Student: The target is an HTH cro/C1-type domain-containing protein from Actinomycetes: MVLRGRPLDHRGVPKIALTAQWAAAEVGRRARARRELLDLSQEDASYLAGVSTTWWSAFERGMRTRAELPQLLGAAHALGMDSGELLKGLLPDTVREPAQVHQTRPRPRR

The starting antibody Fv, numbered sequentially along each chain, is: VH: QVQLQQSGAELVKPGASVKLSCTPSGFTISKRIIQWVKQRPEQGLEWIGRIQVFQGSTKYDPKFQGKATITADTSSNTAYLQLSSLTSEDTAVYYCASSGDEGYSVNLMEYWGQGTTVTVSS VL: DIEMTQSPSSLGVSVGEKVTMSCKSSQNLYNSVLGINKLAWYQQKPGQSPKLLIYWASTRASGVPDRFTGTGSGTDFTLTISSVKAEDLAVYYCQQQMNGTATFGAGTKLELK

Predicted complex (target, then binder):
């Protein structure tokens, strides 16, 4: 997976928030496709995941850029996936460069 | 080779219950969907329901709500169909089915058991 | 609550003939998220378990000869056997799998003349 035209902080390190937005969109797409393969409604999936249906709908639309670990694990459970499968291959190329330095944690979005 | 081995024929009286089994070889059921199908003599196929084994989640055709109960036991790698309050309308062959794949085809009926004949004699 | 209607109910054929059978659904079976139609075809020979032939309307299952072709989309689907063999004499069922439940059609019986 290749990320192009990415913004960087003053030290050349990719900003976490842009990575999270892109990753959340892809995870949401994967979750929707898997749910449709299983013939589950959003209500079914949210029940199995232990989240609200409103949360699940936003999750599929990529709106949950700050999802908590229990919510992601619950989603993997509802979808019958290994816990890490939803996130597989989502790291941008620049995270792998050997010159990466300390990252400043982005402020939470509201 | 994937096979679904079903339990043997049942001859039962009206009002009784039976529990049929389905044991795959060649894969574990834990991440699969196991489905059950009824076929009365010289009749077509009727879908009964399914179980998503890992989640324990079941779905049934409305006609079988209250009649059929689908369960699974991952330690024995076996799915079950329990039929209650048997009548002559329950005389049929009962099939289990599964995909051989946990991926894109997870909800397909790719492999079928040999069928279990249930006869309800009045 | 999806009804599946197959026609004809039976069909007499000779070996080598092309045959076509129809399956109609009361509701649209196309899934736009997956880009597929949730429609399958099964073959059942006398005394045997059903066998999956076609899934997603047009994809042949493993080991199914290429003389079997599924076509159609939405509510109207067709199974075609380009040149019937004696071993193809069976009942053919279509099946929908929308919304977590499934429904079989009543079947089309293919008989030798």
């Amino acid at each position: 997976m290749v990320l192009r035209g990415r913004p960087l902080d003053h030290r050349g390190v990719p900003k976490i928030a842009l990575t999270a937005q892109w990753a959340a969109a892809e995870v949401g797409r994967r979750a929707r496709a898997r749910r449709e393969l299983l013939d589950l409604s959003q209500e079914d999936a949210s029940y199995l995941a232990g989240v609200s249906t409103t949360w699940w709908s936003a999750f599929e639309r990529g709106m949950r850029t700050r999802a908590e670990l229990p919510q992601l694990l619950g989603a993997a459970h509802a979808l019958g996936m290994d816990s890490g499968e939803l996130l597989k291959g989502l790291l941008p190329d620049t995270v792998r460069e050997p010159a990466q330095v300390h990252q400043t944690r982005p402020r939470p979005r509201r | 080779q994937v096979q679904l081995q079903q339990s043997g024929a049942e001859l039962v009286k009206p009002g009784a219950s039976v529990k049929l089994s389905c044991t795959p070889s060649g894969f574990t059921i834990s991440k699969r969907i196991i489905q059950w199908v009824k076929q009365r003599p010289e009749q077509g196929l009727e879908w009964i329901g399914r179980i998503q084994v890992f989640q324990g989640s079941t779905k049934y055709d409305p006609k079988f709500q209250g009649k059929a109960t689908i369960t699974a036991d991952t330690s024995s790698n076996t799915a079950y169909l329990q039929l209650s309050s048997l009548t002559s309308e329950d005389t049929a062959v009962y099939y289990c089915a599964s995909s051989g794949d946990e991926g894109y085809s997870v909800n397909l009926m790719e492999y079928w058991g040999q069928g279990t004949t249930v006869t309800v004699s009045s | 609550d999806i009804e599946m209607t197959q026609s004809p109910s039976s069909l007499g054929v000779s070996v080598g003939e092309k045959v076509t059978m129809s399956c109609k659904s009361s509701q649209n079976l196309y899934n736009s998220v997956l880009g597929i139609n949730k429609l399958a075809w099964y073959q059942q020979k006398p005394g045997q378990s059903p066998k999956l032939l076609i899934y997603w309307a047009s994809t042949r299952a493993s080991g199914v000869p290429d003389r079997f072709t599924g076509t159609g989309s939405g509510t109207d689907f067709t199974l075609t056997i380009s040149s019937v063999k004696a071993e193809d004499l069976a009942v053919y069922y279509c099946q929908q799998q929308m919304n977590g439940t499934a429904t079989f059609g009543a079947g089309t019986k293919l008989e030798l003349k």

Tutor: Every structure and binding effect here is computed rather than measured.

Student: Does swapping H:arginine 50 to lysine, L:valine 33 to glutamine and L:glutamine 97 to isoleucine weaken the predicted interaction?

Tutor: Yes, greatly, so we keep the starting design. There, heavy-chain H:Arg50 bonds to the target's Leu38 backbone and Asp39, while light-chain L:Val33 rests against its Arg32, Ala33 and Glu36. L:Gln97 only grazes Asp39. The variant has no reliable pose, so the cause is unclear.

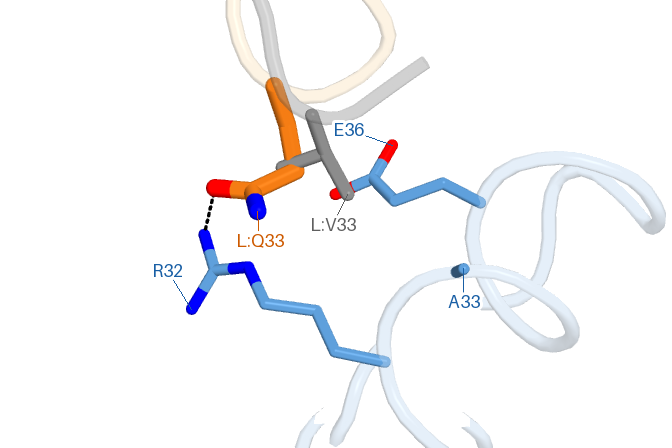
L:valine 33 to glutamine beside Arg32, Ala33 and Glu36, with the old side chain gray, the new one orange and target residues blue. Here and below, any dashes link polar atoms that lie close in one sampled model; the text follows the consensus of the predictions, so the two can differ.

Student: H:tyrosine 104 to glutamate, H:valine 106 to isoleucine and L:methionine 98 to phenylalanine: good idea or bad?

Tutor: Good idea; predicted affinity rises sharply, making this the best design so far. H:Ile106 keeps valine's contact with Leu38 and also reaches Arg34, while H:Gln52 and H:Phe54 close in on Leu38. The other new side chains only skim the target. Fuller burial of that leucine may help, though the swaps share the credit.

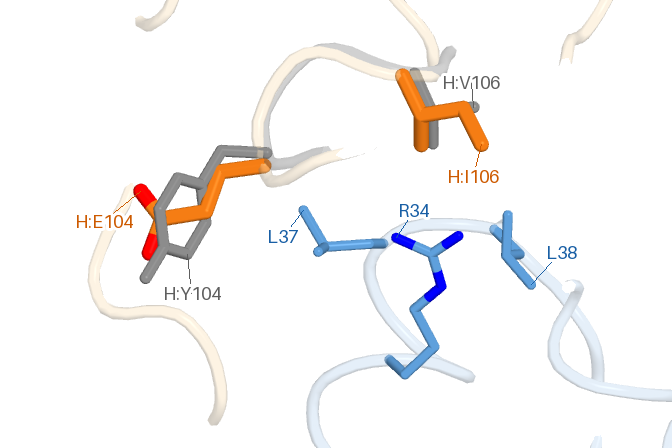
H:valine 106 to isoleucine and H:tyrosine 104 to glutamate near Arg34, Leu37 and Leu38.

Student: I only have budget for predicted improvements. Does H:serine 57 to threonine qualify?

Tutor: It doesn't; modelled binding goes down, so serine stays. H:Ser57 lies against Leu48, whereas threonine makes no lasting contact. H:Phe54 also leaves Leu38, and H:Gln55 stops packing against His77. Branching so near the backbone may unsettle this loop.

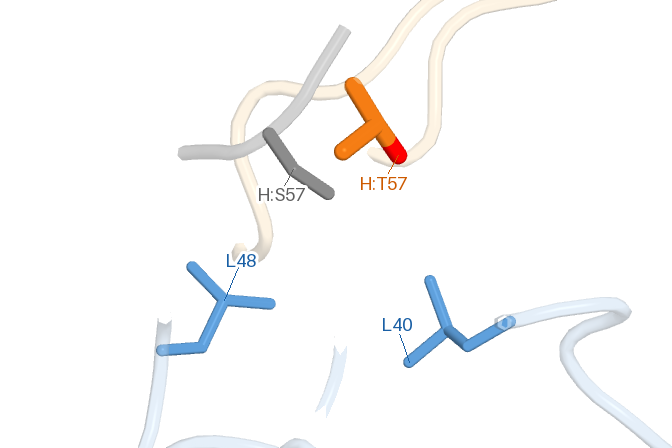
H:serine 57 to threonine near Leu40 and Leu48.

Student: True or false: H:isoleucine 33 to glutamine, H:glutamate 104 to aspartate and L:lysine 38 to arginine would cost predicted binding.

Tutor: True, a great deal, so we discard them. L:Arg38 keeps lysine's hydrogen bond to the Glu36 backbone and adds one to Leu37, but loses the salt bridge to Asp39, as does H:Arg50. Leaving that carboxylate unpaired may be costly. The heavy-chain swaps affect only glancing contacts.

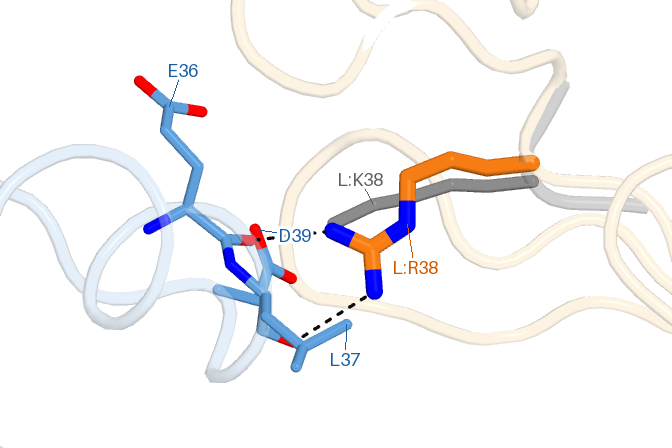
L:lysine 38 to arginine beside Glu36, Leu37 and Asp39.

Student: Do H:serine 57 to leucine, H:glutamate 102 to aspartate and H:glycine 103 to tyrosine weaken the interaction?

Tutor: No, it is predicted to be essentially unaffected, and the best design so far stands. H:Leu57 reaches Asp44 as well as Leu48, and H:Tyr103 meets Leu37. However, H:102 and H:103 lose their backbone hydrogen bonds to Arg34. The gains and losses may cancel.

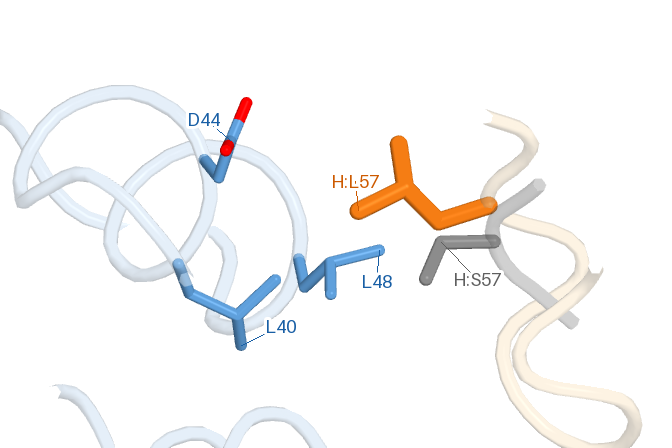
H:serine 57 to leucine near Leu40, Asp44 and Leu48.

Student: H:glutamine 55 to asparagine: good idea or bad?

Tutor: Good idea; computed affinity rises, and we carry it forward. Both amides nestle against Leu48, His77 and Ala78 and hydrogen-bond to the Ala78 backbone. Elsewhere, H:Arg50 and H:Glu102 lose their bonds to the target, so the contacts don't explain the gain. Perhaps the shorter side chain gives up less freedom on binding.

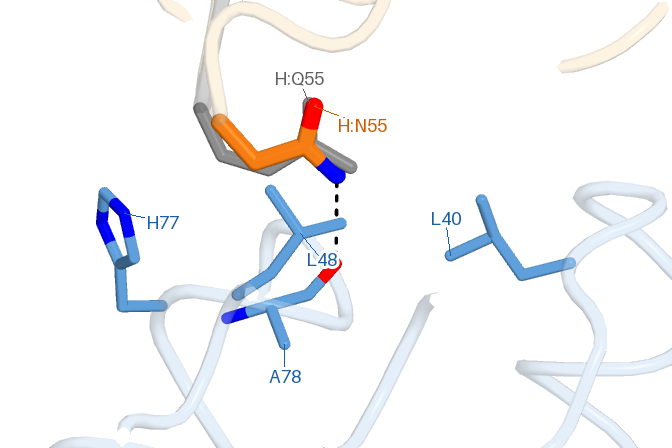
H:glutamine 55 to asparagine among Leu40, Leu48, His77 and Ala78.

Student: Do H:lysine 31 to asparagine, H:phenylalanine 54 to tyrosine and L:phenylalanine 98 to lysine earn a place in my budget?

Tutor: They don't; predicted binding plunges, so we drop them. H:Phe54 covers Leu38, Leu79 and Gly80, with a backbone bond to His77, but tyrosine retains only Gly80. Its hydroxyl may suit this greasy patch poorly. The other swaps could contribute: H:31 loses its faint contact with Asp82, though L:98 still brushes Asp39.

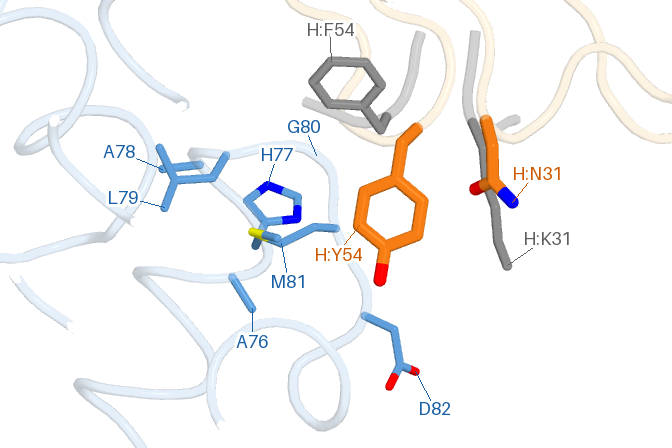
H:phenylalanine 54 to tyrosine and H:lysine 31 to asparagine beside the target stretch from Ala76 to Asp82.

Student: True or false: H:glutamate 102 to threonine, L:tyrosine 30 to phenylalanine and L:alanine 102 to lysine would cost binding.

Tutor: False; the model gains binding and becomes the best design so far. H:Thr102 restores the backbone hydrogen bond to Arg34. L:Lys102 just reaches Asp39, while L:30 stays off the target. Trading a negative charge for a positive one may suit acidic Glu36 and Asp39, but no swap is isolated.

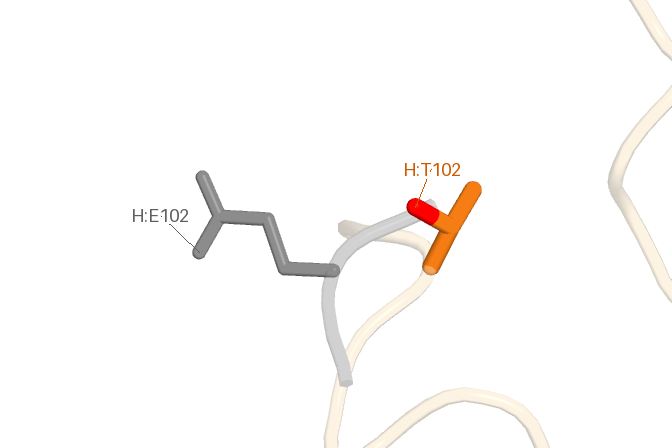
H:glutamate 102 to threonine, with no target residue close enough to draw.

Student: Do H:serine 57 to alanine, H:isoleucine 106 to asparagine and L:lysine 38 to tyrosine weaken the interaction?

Tutor: Yes, the predicted weakening is large, so none is kept. L:Tyr38 leans on Leu37 but gives up lysine's bonds to Glu36 and Asp39. Polar H:Asn106 abandons Leu38, and H:Ala57 scarcely reaches Leu48. Both charge pairing and hydrophobic packing seem to suffer.

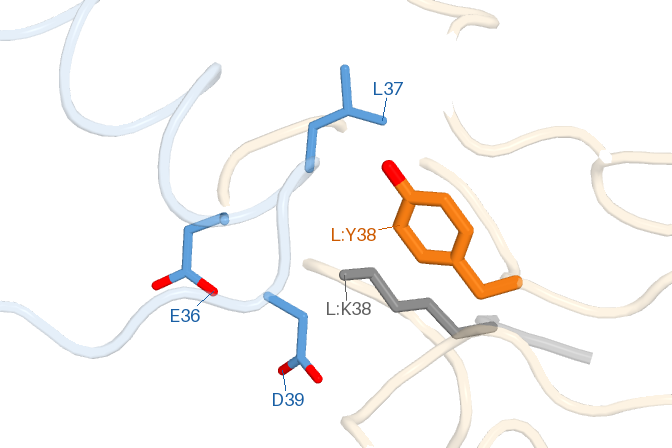
L:lysine 38 to tyrosine beside Glu36, Leu37 and Asp39.

Student: H:glutamine 52 to leucine, H:asparagine 55 to aspartate and H:isoleucine 106 to valine: good idea or bad?

Tutor: Bad idea; expected binding drops steeply, and we set them aside. H:Leu52 meets Leu40 but cannot replace glutamine's hydrogen bond to the Leu38 backbone. H:Asp55 loses the Ala78 bond, plausibly because it lacks an amide donor. H:Val106 still packs, though the loop's backbone bonds to Arg34 vanish.

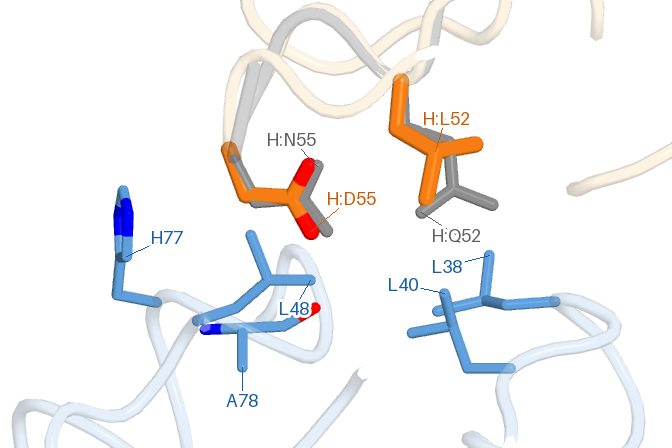
H:asparagine 55 to aspartate and H:glutamine 52 to leucine near Leu38, Leu40, Leu48, His77 and Ala78.

Student: Do H:arginine 50 to lysine, L:asparagine 31 to isoleucine and L:lysine 102 to tyrosine qualify for my budget?

Tutor: No; computed binding goes down, so they stay out. H:Lys50 and L:Tyr102 gain bonds to Asp39, but H:Asn107 loses its own, and L:Ile31 cannot make asparagine's hydrogen bond to Glu36. New partners for Asp39 apparently don't compensate.

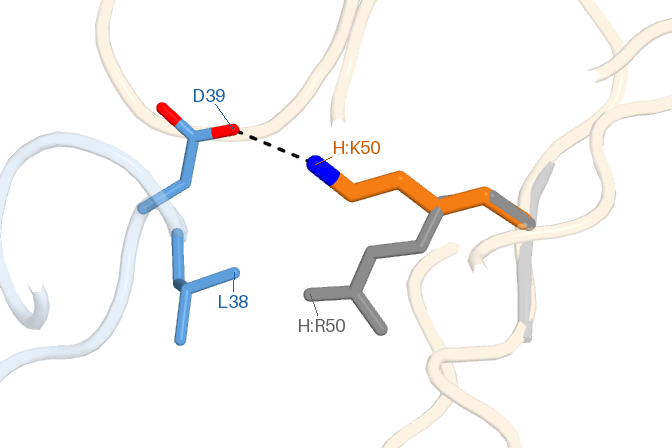
H:arginine 50 to lysine near Leu38 and Asp39, with the old binder laid onto the new pose.

Student: True or false: H:serine 57 to proline, H:glycine 103 to alanine and L:glycine 100 to isoleucine would cost binding.

Tutor: True, predicted binding is lost, and we pass on them. H:Pro57 still meets Leu48 and L:Ile100 remains at the fringe of Asp39, but H:Ala103 loses glycine's backbone bond to Arg34. H:Phe54 also slips off Leu79. Stiffer loops may fit less well.

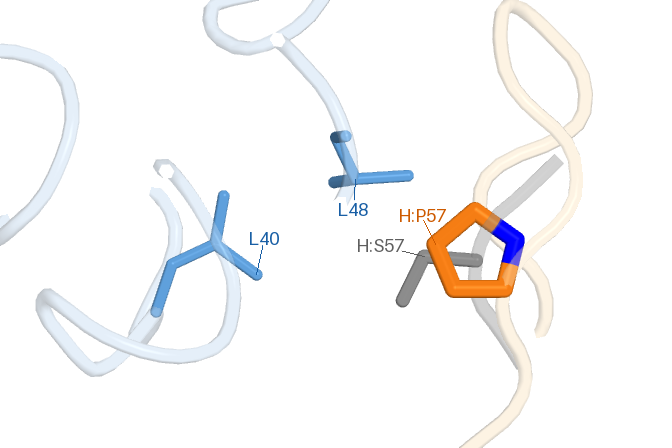
H:serine 57 to proline near Leu40 and Leu48.

Student: Does L:phenylalanine 98 to tyrosine weaken the interaction?

Tutor: No, the modelled interaction is about the same, and phenylalanine stays. Either ring only brushes Asp39, so the hydroxyl probably has little to gain or disturb.

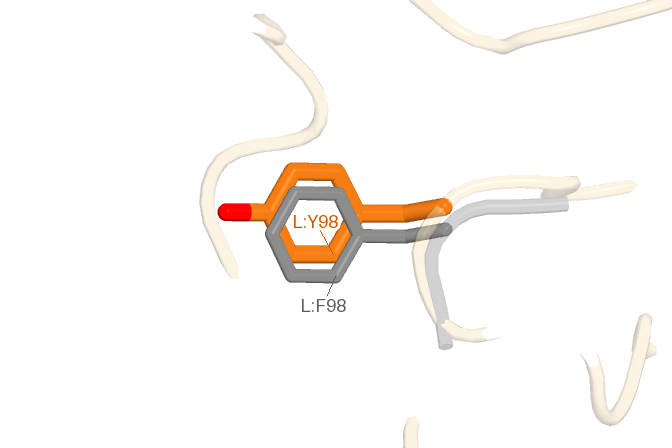
L:phenylalanine 98 to tyrosine, with no target residue near enough to show.

Student: H:isoleucine 33 to serine, H:asparagine 107 to aspartate and L:leucine 34 to isoleucine: good idea or bad?

Tutor: Bad idea; predicted binding drops, so the best design so far stands. H:Asp107 loses asparagine's hydrogen bonds to the Leu37 backbone and Asp39, and L:Lys38 loses its salt bridge. Repulsion between the aspartates is plausible. L:Ile34 preserves leucine's contacts, while H:Ser33 gives up only a light touch on Leu38.

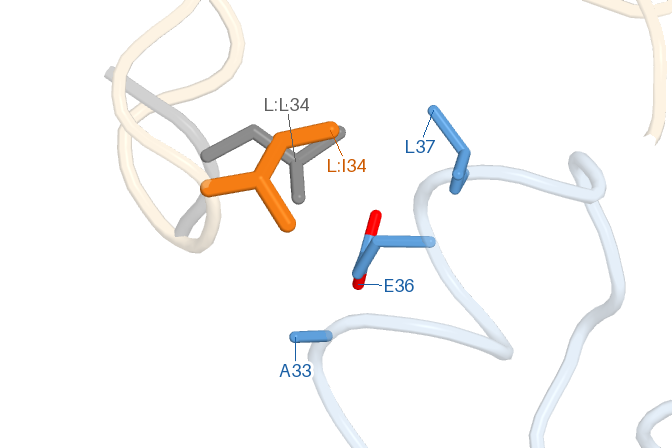
L:leucine 34 to isoleucine against Ala33, Glu36 and Leu37.

Student: Would my budget cover H:arginine 50 to proline, H:phenylalanine 54 to leucine and L:leucine 34 to glutamate?

Tutor: No; predicted binding falls heavily, and we leave this round behind. No trustworthy pose emerges, so explanations are tentative. L:Glu34 would put an acid where leucine rests against Ala33, Glu36 and Leu37. H:Leu54 removes the ring covering Leu38 and Leu79, and H:Pro50 could distort its strand.

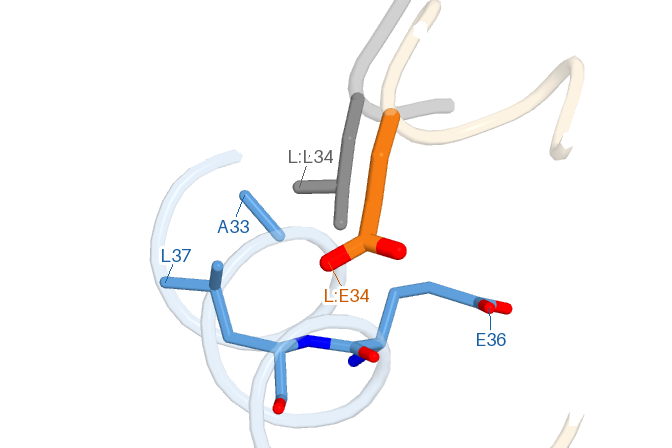
L:leucine 34 to glutamate near Ala33, Glu36 and Leu37, with the variant laid onto the earlier design's pose.

Student: Which design is best overall?

Tutor: The one from round eight, predicted to bind far better than the start, with a confidently modelled interface. It carries H:Asn55, H:Thr102, H:Glu104, H:Ile106, L:Phe30, L:Phe98 and L:Lys102: VH: QVQLQQSGAELVKPGASVKLSCTPSGFTISKRIIQWVKQRPEQGLEWIGRIQVFNGSTKYDPKFQGKATITADTSSNTAYLQLSSLTSEDTAVYYCASSGDTGESINLMEYWGQGTTVTVSS VL: DIEMTQSPSSLGVSVGEKVTMSCKSSQNLFNSVLGINKLAWYQQKPGQSPKLLIYWASTRASGVPDRFTGTGSGTDFTLTISSVKAEDLAVYYCQQQFNGTKTFGAGTKLELK

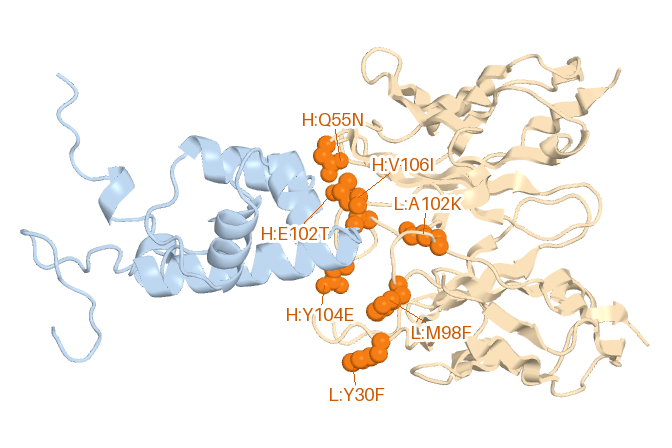
The final complex, with the target pale blue, the binder pale orange and side chains that differ from the start as orange spheres.

Student: What does this target want from a binder?

Tutor: The predictions favor hydrophobic cover for Leu37, Leu38 and Leu79, supplied by L:Leu34, H:Ile106 and H:Phe54. Around Glu36 and Asp39 they favor hydrogen-bond donors and positive charge, from L:Asn31, H:Asn107 and L:Lys38. The target's backbone takes bonds from the amides of H:Gln52 and H:Asn55, and from the main chain at H:Thr102 and H:Gly103.

They argue against threonine at H:57 and, less certainly because those swaps came in groups, against acids at H:55, H:107 or L:34, added polarity at H:54 or H:106, and replacing L:Lys38.